# Reviewing a nanobody against an MBL fold metallo-hydrolase

A cysteine ends the chain of this target, an MBL fold metallo-hydrolase, and sits in the binding site among aromatic and charged residues. All structures and binding effects described here are computed predictions, with no measurement behind them.

Target sequence: MKPKIEEIDFGKVVINGENYRDKDLIVYWDGTIETREKSHTFSEKDFKSILKKKPETVIISTGFYDCVKVDNMIDVLGRLHKVKVIKSRTQEACKTFNELEGKIAIFIHPTC

Starting nanobody: EVQLVESGGGLVQAGGSLRLSCVASGIDISQNEMAWYRQPPGNERDWVATIFADRTAYADSVKGRFTVSRDNAKNTLYLQMNSLEPEDTATYYCWDDNDRIWGQGTLVTVSS

The predicted pose of the binder on its target:
Amino acid sequence: MKPKIEEIDFGKVVINGENYRDKDLIVYWDGTIETREKSHTFSEKDFKSILKKKPETVIISTGFYDCVKVDNMIDVLGRLHKVKVIKSRTQEACKTFNELEGKIAIFIHPTC
Amino acid sequence: EVQLVESGGGLVQAGGSLRLSCVASGIDISQNEMAWYRQPPGNERDWVATIFADRTAYADSVKGRFTVSRDNAKNTLYLQMNSLEPEDTATYYCWDDNDRIWGQGTLVTVSS
């Protein structure tokens, strides 16, 4: 069952009652949660890793202040793999994830 | 040359206070996401606090006791540590998340 992002604030994400502090997250529709050390970069490699689970939609949060640099090739890769790509600031991205149905993956950058 | 230099560490009794400073040179940190980490003896480096613009985030173990701040005119990051406990004993590091640069660290020892 797709998890709900219960809380999103600067530097804090709560999912399934667990607090995730100051880390980037990848959350999948099947309940899988991955963490990575924070970075202001979302690369082609990061996107390809998510594509391995064959999502229908990938939501890429750009941070609370749009600090994340998203590789320009990701839009092209999304079209090639027939995956919808949504980019927005973190709070909006998390709201979209909770609202959408289907095979949704989200990249969460919880700081700037 | 870009450097972050921490200072203000020392020996303090439990219940006491210290203020750590991190002076940046070669870069302007006023618009950067900055953080404090700490490495307890024999353990891995743990996140303590993050600041970007007017937003701050804290590890649960230090919330309410520690305050991160900065002085843009002095290009300096601060960590005010109150109500210190023996568990706060660690080497404290300044981290510039934008430039991916660590300081050299300053040792804080809290005696019971």

Numbering runs sequentially along each chain, without an antibody scheme. At the start, binder Phe52 lies against target Phe10, Tyr65, Cys67 and the terminal Cys112. Binder Glu33, Arg55 and Asp60 form salt bridges with target Lys38, Asp9 and Arg21, respectively. Each variant mutates the incumbent, the best binder so far.

## 1. Charge changes in all three CDRs

Asn32His + Ala53Lys + Asp99Ala + Arg100Glu is expected to reduce affinity sharply. Of the original residues, only Arg100 holds a steady contact, a hydrogen bond to the backbone of target Lys38. Glutamate cannot donate that bond, but the variant has no reliable placement, so the cause stays open.

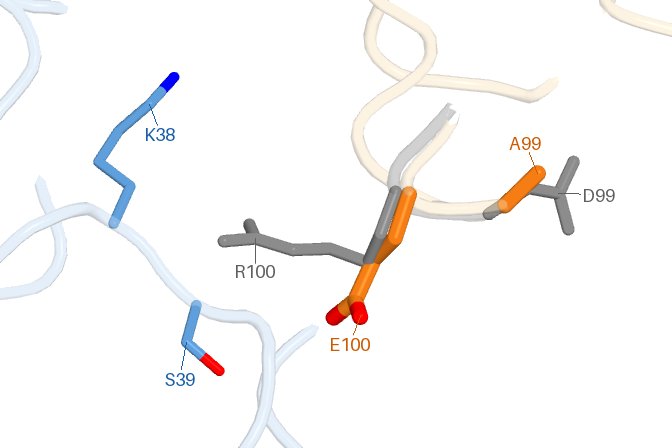
Arg100Glu and Asp99Ala are overlaid on the incumbent's pose near target Lys38 and Ser39, with old side chains gray, new ones orange and target residues blue. In every panel, a dashed line is a polar contact in that particular model; the text follows the consensus of the predictions, so the two can differ.

## 2. Positions 31, 54, 55 and 99

Gln31Gly + Asp54Glu + Arg55Ile + Asp99Thr is predicted to destabilize the complex severely. In CDR2, Arg55 pairs with target Asp9 and rests against target Phe10 and Tyr65. Isoleucine cannot keep the salt bridge, but with four mutations and an uncertain pose, it cannot be singled out.

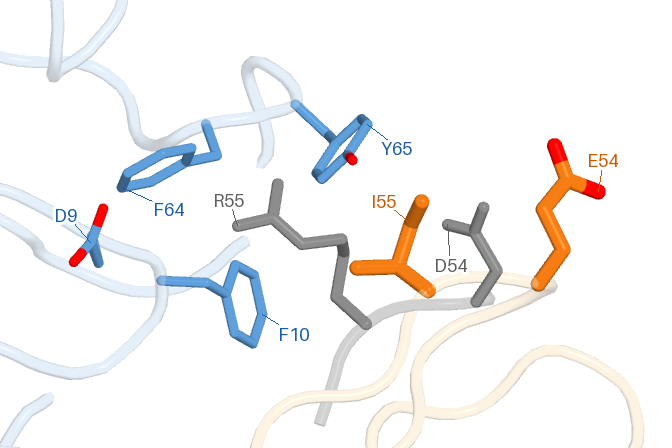
Arg55Ile and Asp54Glu appear with target Asp9, Phe10, Phe64 and Tyr65.

## 3. Larger side chains in CDR2

With Thr50Ile + Phe52Trp, the modelled interaction gets much weaker. Isoleucine lacks the hydroxyl that lets Thr50 hydrogen-bond to target Asp22, and tryptophan may crowd the aromatic and cysteine patch around binder Phe52. No dependable structure emerges to separate these possibilities.

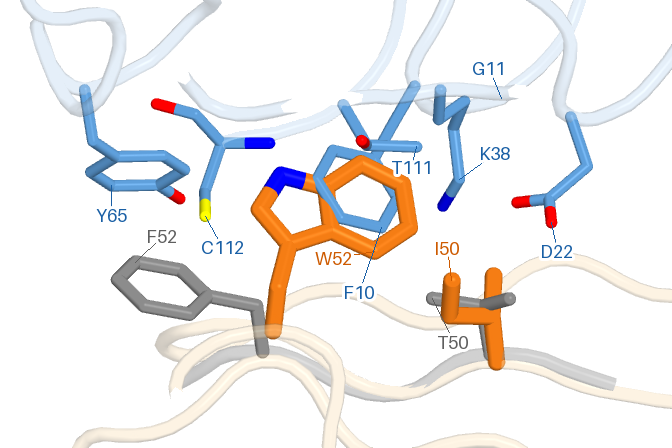
Phe52Trp and Thr50Ile are superimposed on the incumbent's pose among target Phe10, Gly11, Asp22, Lys38, Tyr65, Thr111 and Cys112.

## 4. Neighbors in CDR3

Asn98Phe + Asp99Glu is predicted to boost binding and becomes the incumbent. Where Asn98 only grazes target His40, Phe98 lies against target His40, Cys67 and Cys112. Binder Asp97 also settles against that histidine, while framework Trp47 loses its hydrogen bond to target Asp22. Position 99 makes no steady contact before or after, so burial of the new ring is the likelier explanation, though neither mutation is tested alone.

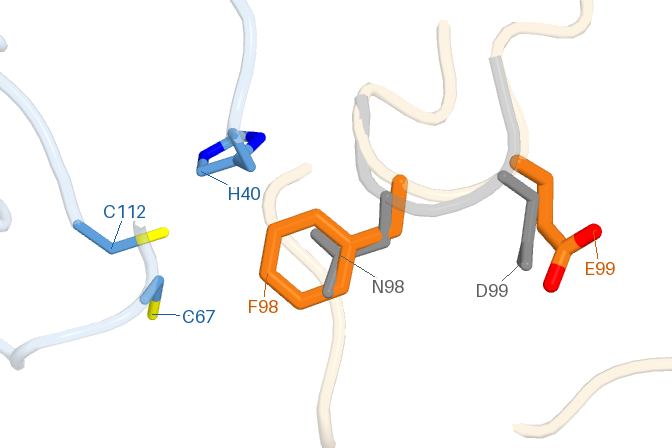
Asn98Phe and Asp99Glu are shown with target His40, Cys67 and Cys112.

## 5. Two CDR2 alanines

The Ala53Leu + Ala57Ser variant is expected to be a weaker binder. The nanobody adopts a different pose, in which position 53, previously without a steady partner, meets target Glu99 and Leu100. Binder position 57 loses its contact with target Phe10. The result may reflect this relocation more than either side chain's fit at the original site.

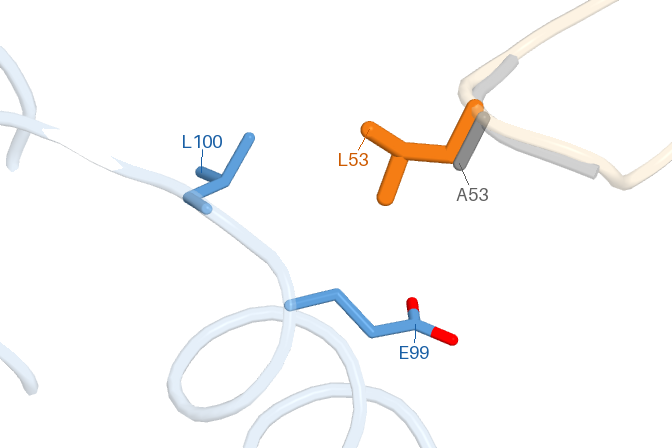
Ala53Leu appears beside target Glu99 and Leu100, with the old binder laid onto the new pose.

## 6. Positions 52, 54, 57 and 100

Phe52Ala + Asp54Glu + Ala57Leu + Arg100Glu is predicted to diminish binding greatly. Alanine removes the ring that spans the target's hydrophobic patch. Binder Arg100 forms a salt bridge with target Glu37 in this incumbent, so reversing its charge could add repulsion. Both explanations are tentative because the variant cannot be placed reliably.

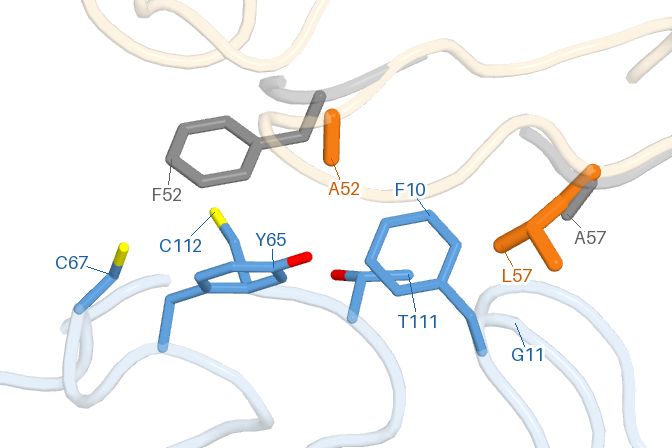
Phe52Ala and Ala57Leu are overlaid on the incumbent's pose with target Phe10, Gly11, Tyr65, Cys67, Thr111 and Cys112.

## 7. Tyrosine and lysine in CDR2

Thr50Tyr + Phe52Lys makes the modelled interaction far weaker. The pose is unresolved, but tyrosine is probably too long to reproduce threonine's hydrogen bond to target Asp22. Lysine would also bring a charge against the largely nonpolar surface that binder Phe52 covers.

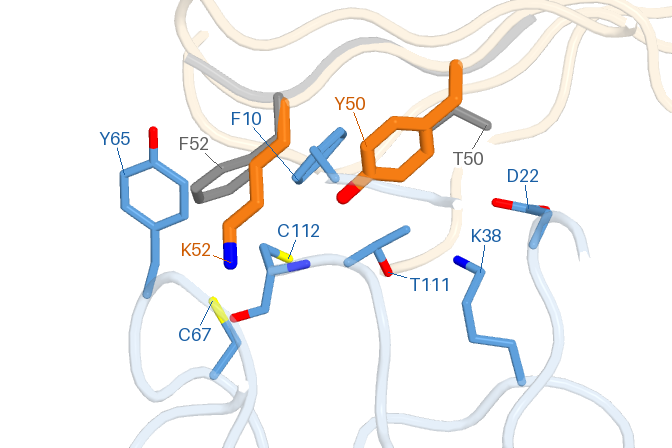
Thr50Tyr and Phe52Lys are laid onto the incumbent's pose amid target Phe10, Asp22, Lys38, Tyr65, Cys67, Thr111 and Cys112.

## 8. Positions 31, 53, 57 and 97

Gln31Val + Ala53Leu + Ala57Ser + Asp97Ser is expected to enhance affinity, and all four mutations carry forward. Leu53 gains a contact with target Tyr65, a natural partner for a hydrophobic side chain, while Ser57 stays against target Phe10. Position 31 still has no steady partner.

Ser97 gives up aspartate's salt bridge to target Lys38 and hydrogen bond to target His40. Binder Trp47 regains its hydrogen bond to target Asp22 as binder Tyr37 loses its own, and Phe52 slips off target Cys67. These mixed changes do not clearly explain the gain. The same CDR2 pair fares worse in variant 5, so its effect appears to depend on the accompanying mutations.

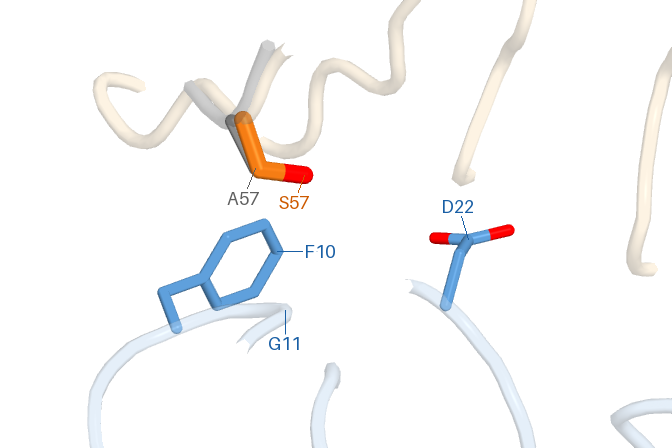
Ala57Ser is shown with target Phe10, Gly11 and Asp22.

## 9. Positions 33 and 98

For Glu33Tyr + Phe98Gln, the prediction is a strongly destabilized complex. In CDR1, Glu33 pairs with target Lys38 and hydrogen-bonds to target Thr111 and the Cys112 backbone. Tyrosine removes that network's negative charge, while glutamine replaces the CDR3 ring with a polar amide. Either could explain why no convincing pose remains.

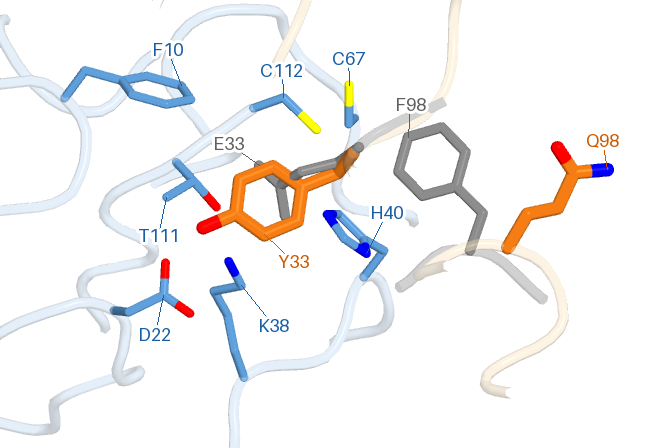
Glu33Tyr and Phe98Gln are superimposed on the incumbent's pose with target Phe10, Asp22, Lys38, His40, Cys67, Thr111 and Cys112.

## 10. Glutamate and proline

Ser57Glu + Phe98Pro is expected to reduce affinity steeply. Glutamate would put a longer, charged side chain beside target Phe10. Proline constrains CDR3 and probably cannot cover target His40, Cys67 and Cys112 as phenylalanine does, although the new geometry is uncertain.

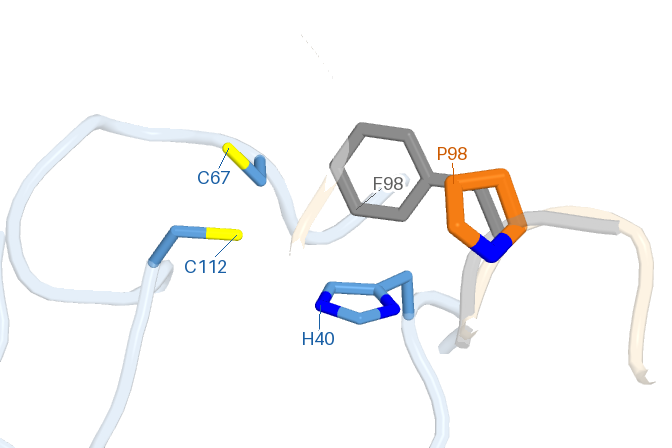
Phe98Pro is overlaid on the incumbent's pose beside target His40, Cys67 and Cys112.

## 11. Positions 55, 58, 98 and 100

Arg55Ile + Tyr58Glu + Phe98Met + Arg100Asp leaves predicted binding about the same, and the incumbent stays. Met98 reaches the same target residues as phenylalanine, suggesting that hydrophobic bulk matters more than aromaticity there. Ile55 keeps contact with target Phe10 and Tyr65 without the salt bridge, and Asp100 loses only glancing contacts.

Binder Ser57 and Glu58 gain hydrogen bonds to target Arg21, the latter through backbone. Binder Trp95 meets target Lys38, and Ser97 gains a backbone hydrogen bond with target His40. These additions may offset the lost salt bridge and the lost packing of binder Leu53 and Ser57.

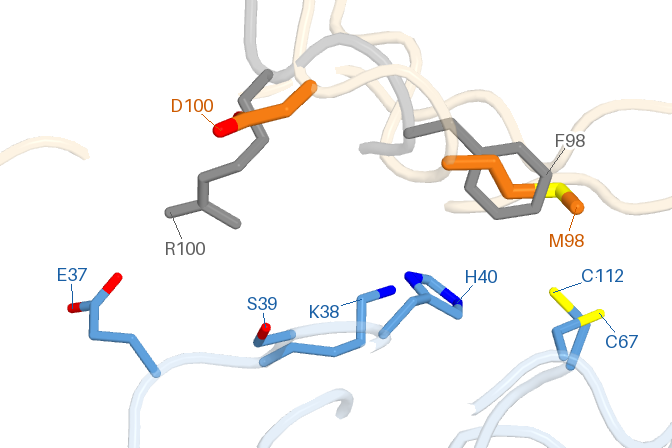
Phe98Met and Arg100Asp appear with target Glu37, Lys38, Ser39, His40, Cys67 and Cys112.

## 12. Asparagine and histidine in CDR2

Asp54Asn + Ser57His is expected to give a much weaker binder. Asp54 only brushes target Tyr65, whereas Ser57 sits directly against target Phe10. Crowding by the histidine ring is plausible, but without a trustworthy pose, the lost charge at binder position 54 cannot be excluded.

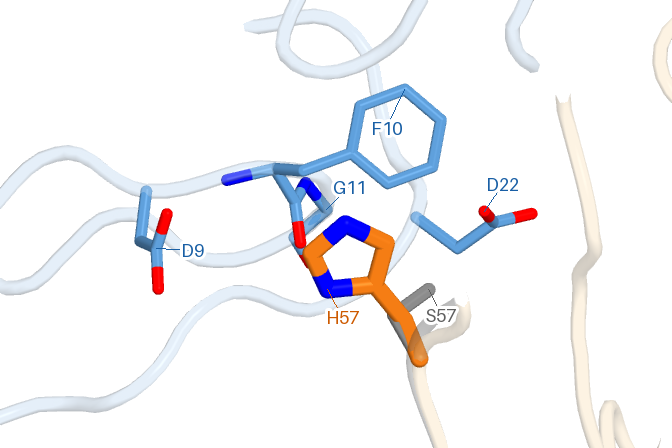
Ser57His is laid onto the incumbent's pose near target Asp9, Phe10, Gly11 and Asp22.

## 13. Positions 52, 57, 58 and 100

With Phe52Ala + Ser57Thr + Tyr58Phe + Arg100Lys, predicted binding diminishes drastically. Three mutations are conservative, but alanine strips away the ring touching target Phe10, Tyr65 and Cys112. That makes Phe52Ala the leading suspect, though it is not isolated and the variant finds no clear placement.

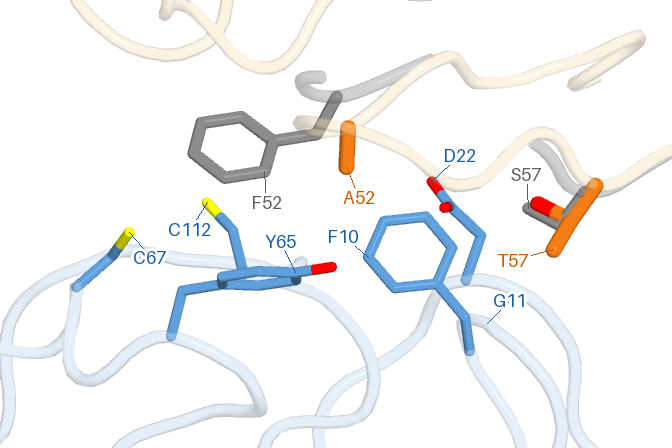
Phe52Ala and Ser57Thr are overlaid on the incumbent's pose with target Phe10, Gly11, Asp22, Tyr65, Cys67 and Cys112.

## 14. Two starting residues in CDR3

Ser97Asp + Phe98Asn is predicted to destabilize the complex substantially. Asp97 recovers its hydrogen bond to target His40, but Asn98 merely skims that histidine and leaves both target cysteines. Since aspartate accompanies Phe98 in the improved variant 4, losing the hydrophobic cover is the more likely cause.

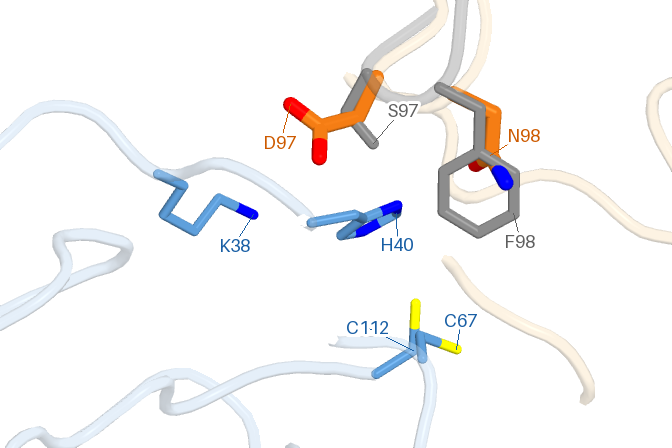
Phe98Asn and Ser97Asp are shown with target Lys38, His40, Cys67 and Cys112.

## 15. Positions 50, 57, 97 and 98

Thr50Glu + Ser57Arg + Ser97Arg + Phe98Tyr weakens the modelled interaction greatly. Judging from the incumbent, since the variant's own pose is unreliable, Glu50 would face the like charge of target Asp22. The arginines replace small residues beside target Phe10 and His40 and may not fit. Tyrosine's own effect cannot be separated.

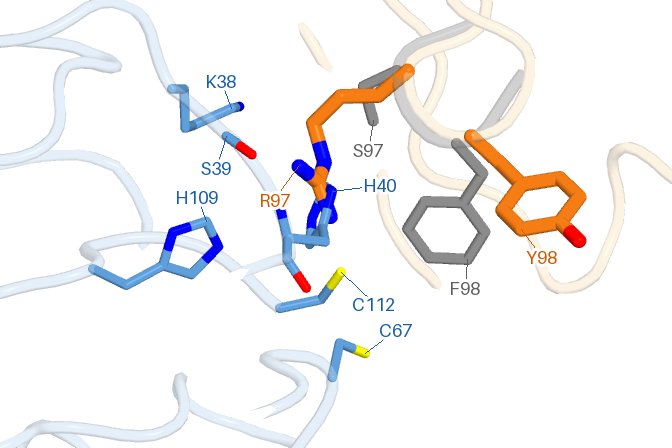
Phe98Tyr and Ser97Arg are superimposed on the incumbent's pose with target Lys38, Ser39, His40, Cys67, His109 and Cys112.

## 16. Four smaller side chains

Glu33Asp + Phe52Leu + Thr56Ser + Ser97Ala is expected to reduce affinity by a wide margin. Aspartate may fall short of target Lys38, Thr111 and Cys112, and leucine offers less surface to target Phe10 and Tyr65. Binder Thr56 and Ser97 have little contact to lose. No settled pose confirms this reading.

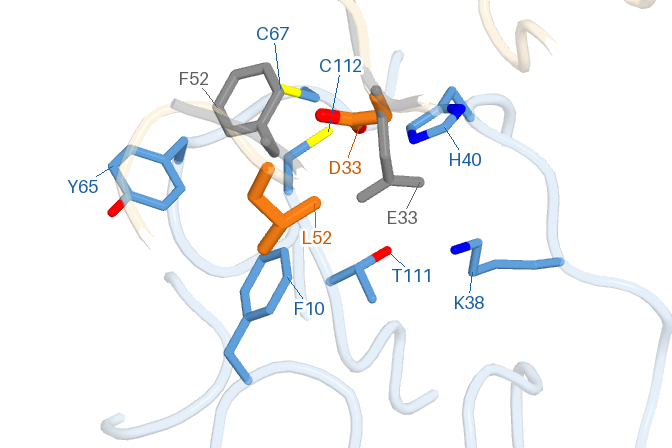
Glu33Asp and Phe52Leu are overlaid on the incumbent's pose among target Phe10, Lys38, His40, Tyr65, Cys67, Thr111 and Cys112.

## The final design and the target's preferences

Variant 8 is the best overall, carrying Gln31Val + Ala53Leu + Ala57Ser + Asp97Ser + Asn98Phe + Asp99Glu. It is predicted to bind far more strongly than the starting nanobody, with moderate confidence in the modelled interface.

Final nanobody: EVQLVESGGGLVQAGGSLRLSCVASGIDISVNEMAWYRQPPGNERDWVATIFLDRTSYADSVKGRFTVSRDNAKNTLYLQMNSLEPEDTATYYCWDSFERIWGQGTLVTVSS

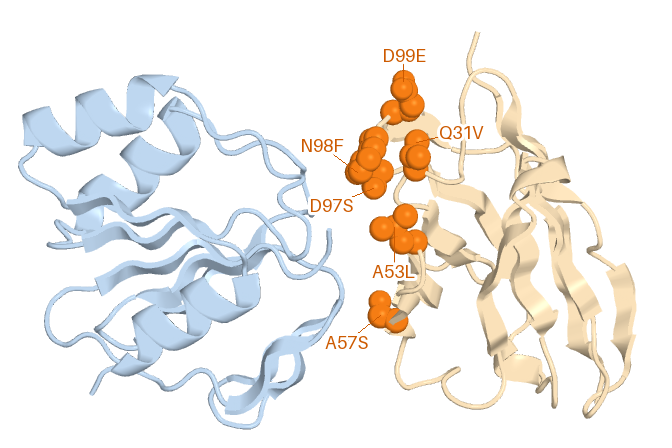
The final complex shows the target in pale blue and the binder in pale orange, with side chains changed from the start as orange spheres.

The predictions favor hydrophobic cover around target Cys112 from two loops: phenylalanine at binder position 52, also touching target Phe10 and Tyr65, and phenylalanine or perhaps methionine at binder position 98, against target His40 and Cys67. They also favor keeping binder Glu33 for target Lys38 and Thr111, and binder Trp47 and Thr50 for target Asp22.

Position 57 appears to suit a small residue, alanine or serine, while the arginines at 55 and 100 are replaceable in at least one combination. Although every variant combines mutations, the pattern argues against changing side-chain size at binder positions 33 and 52, adding bulk or charge at 50 and 57, and placing an amide or proline at 98.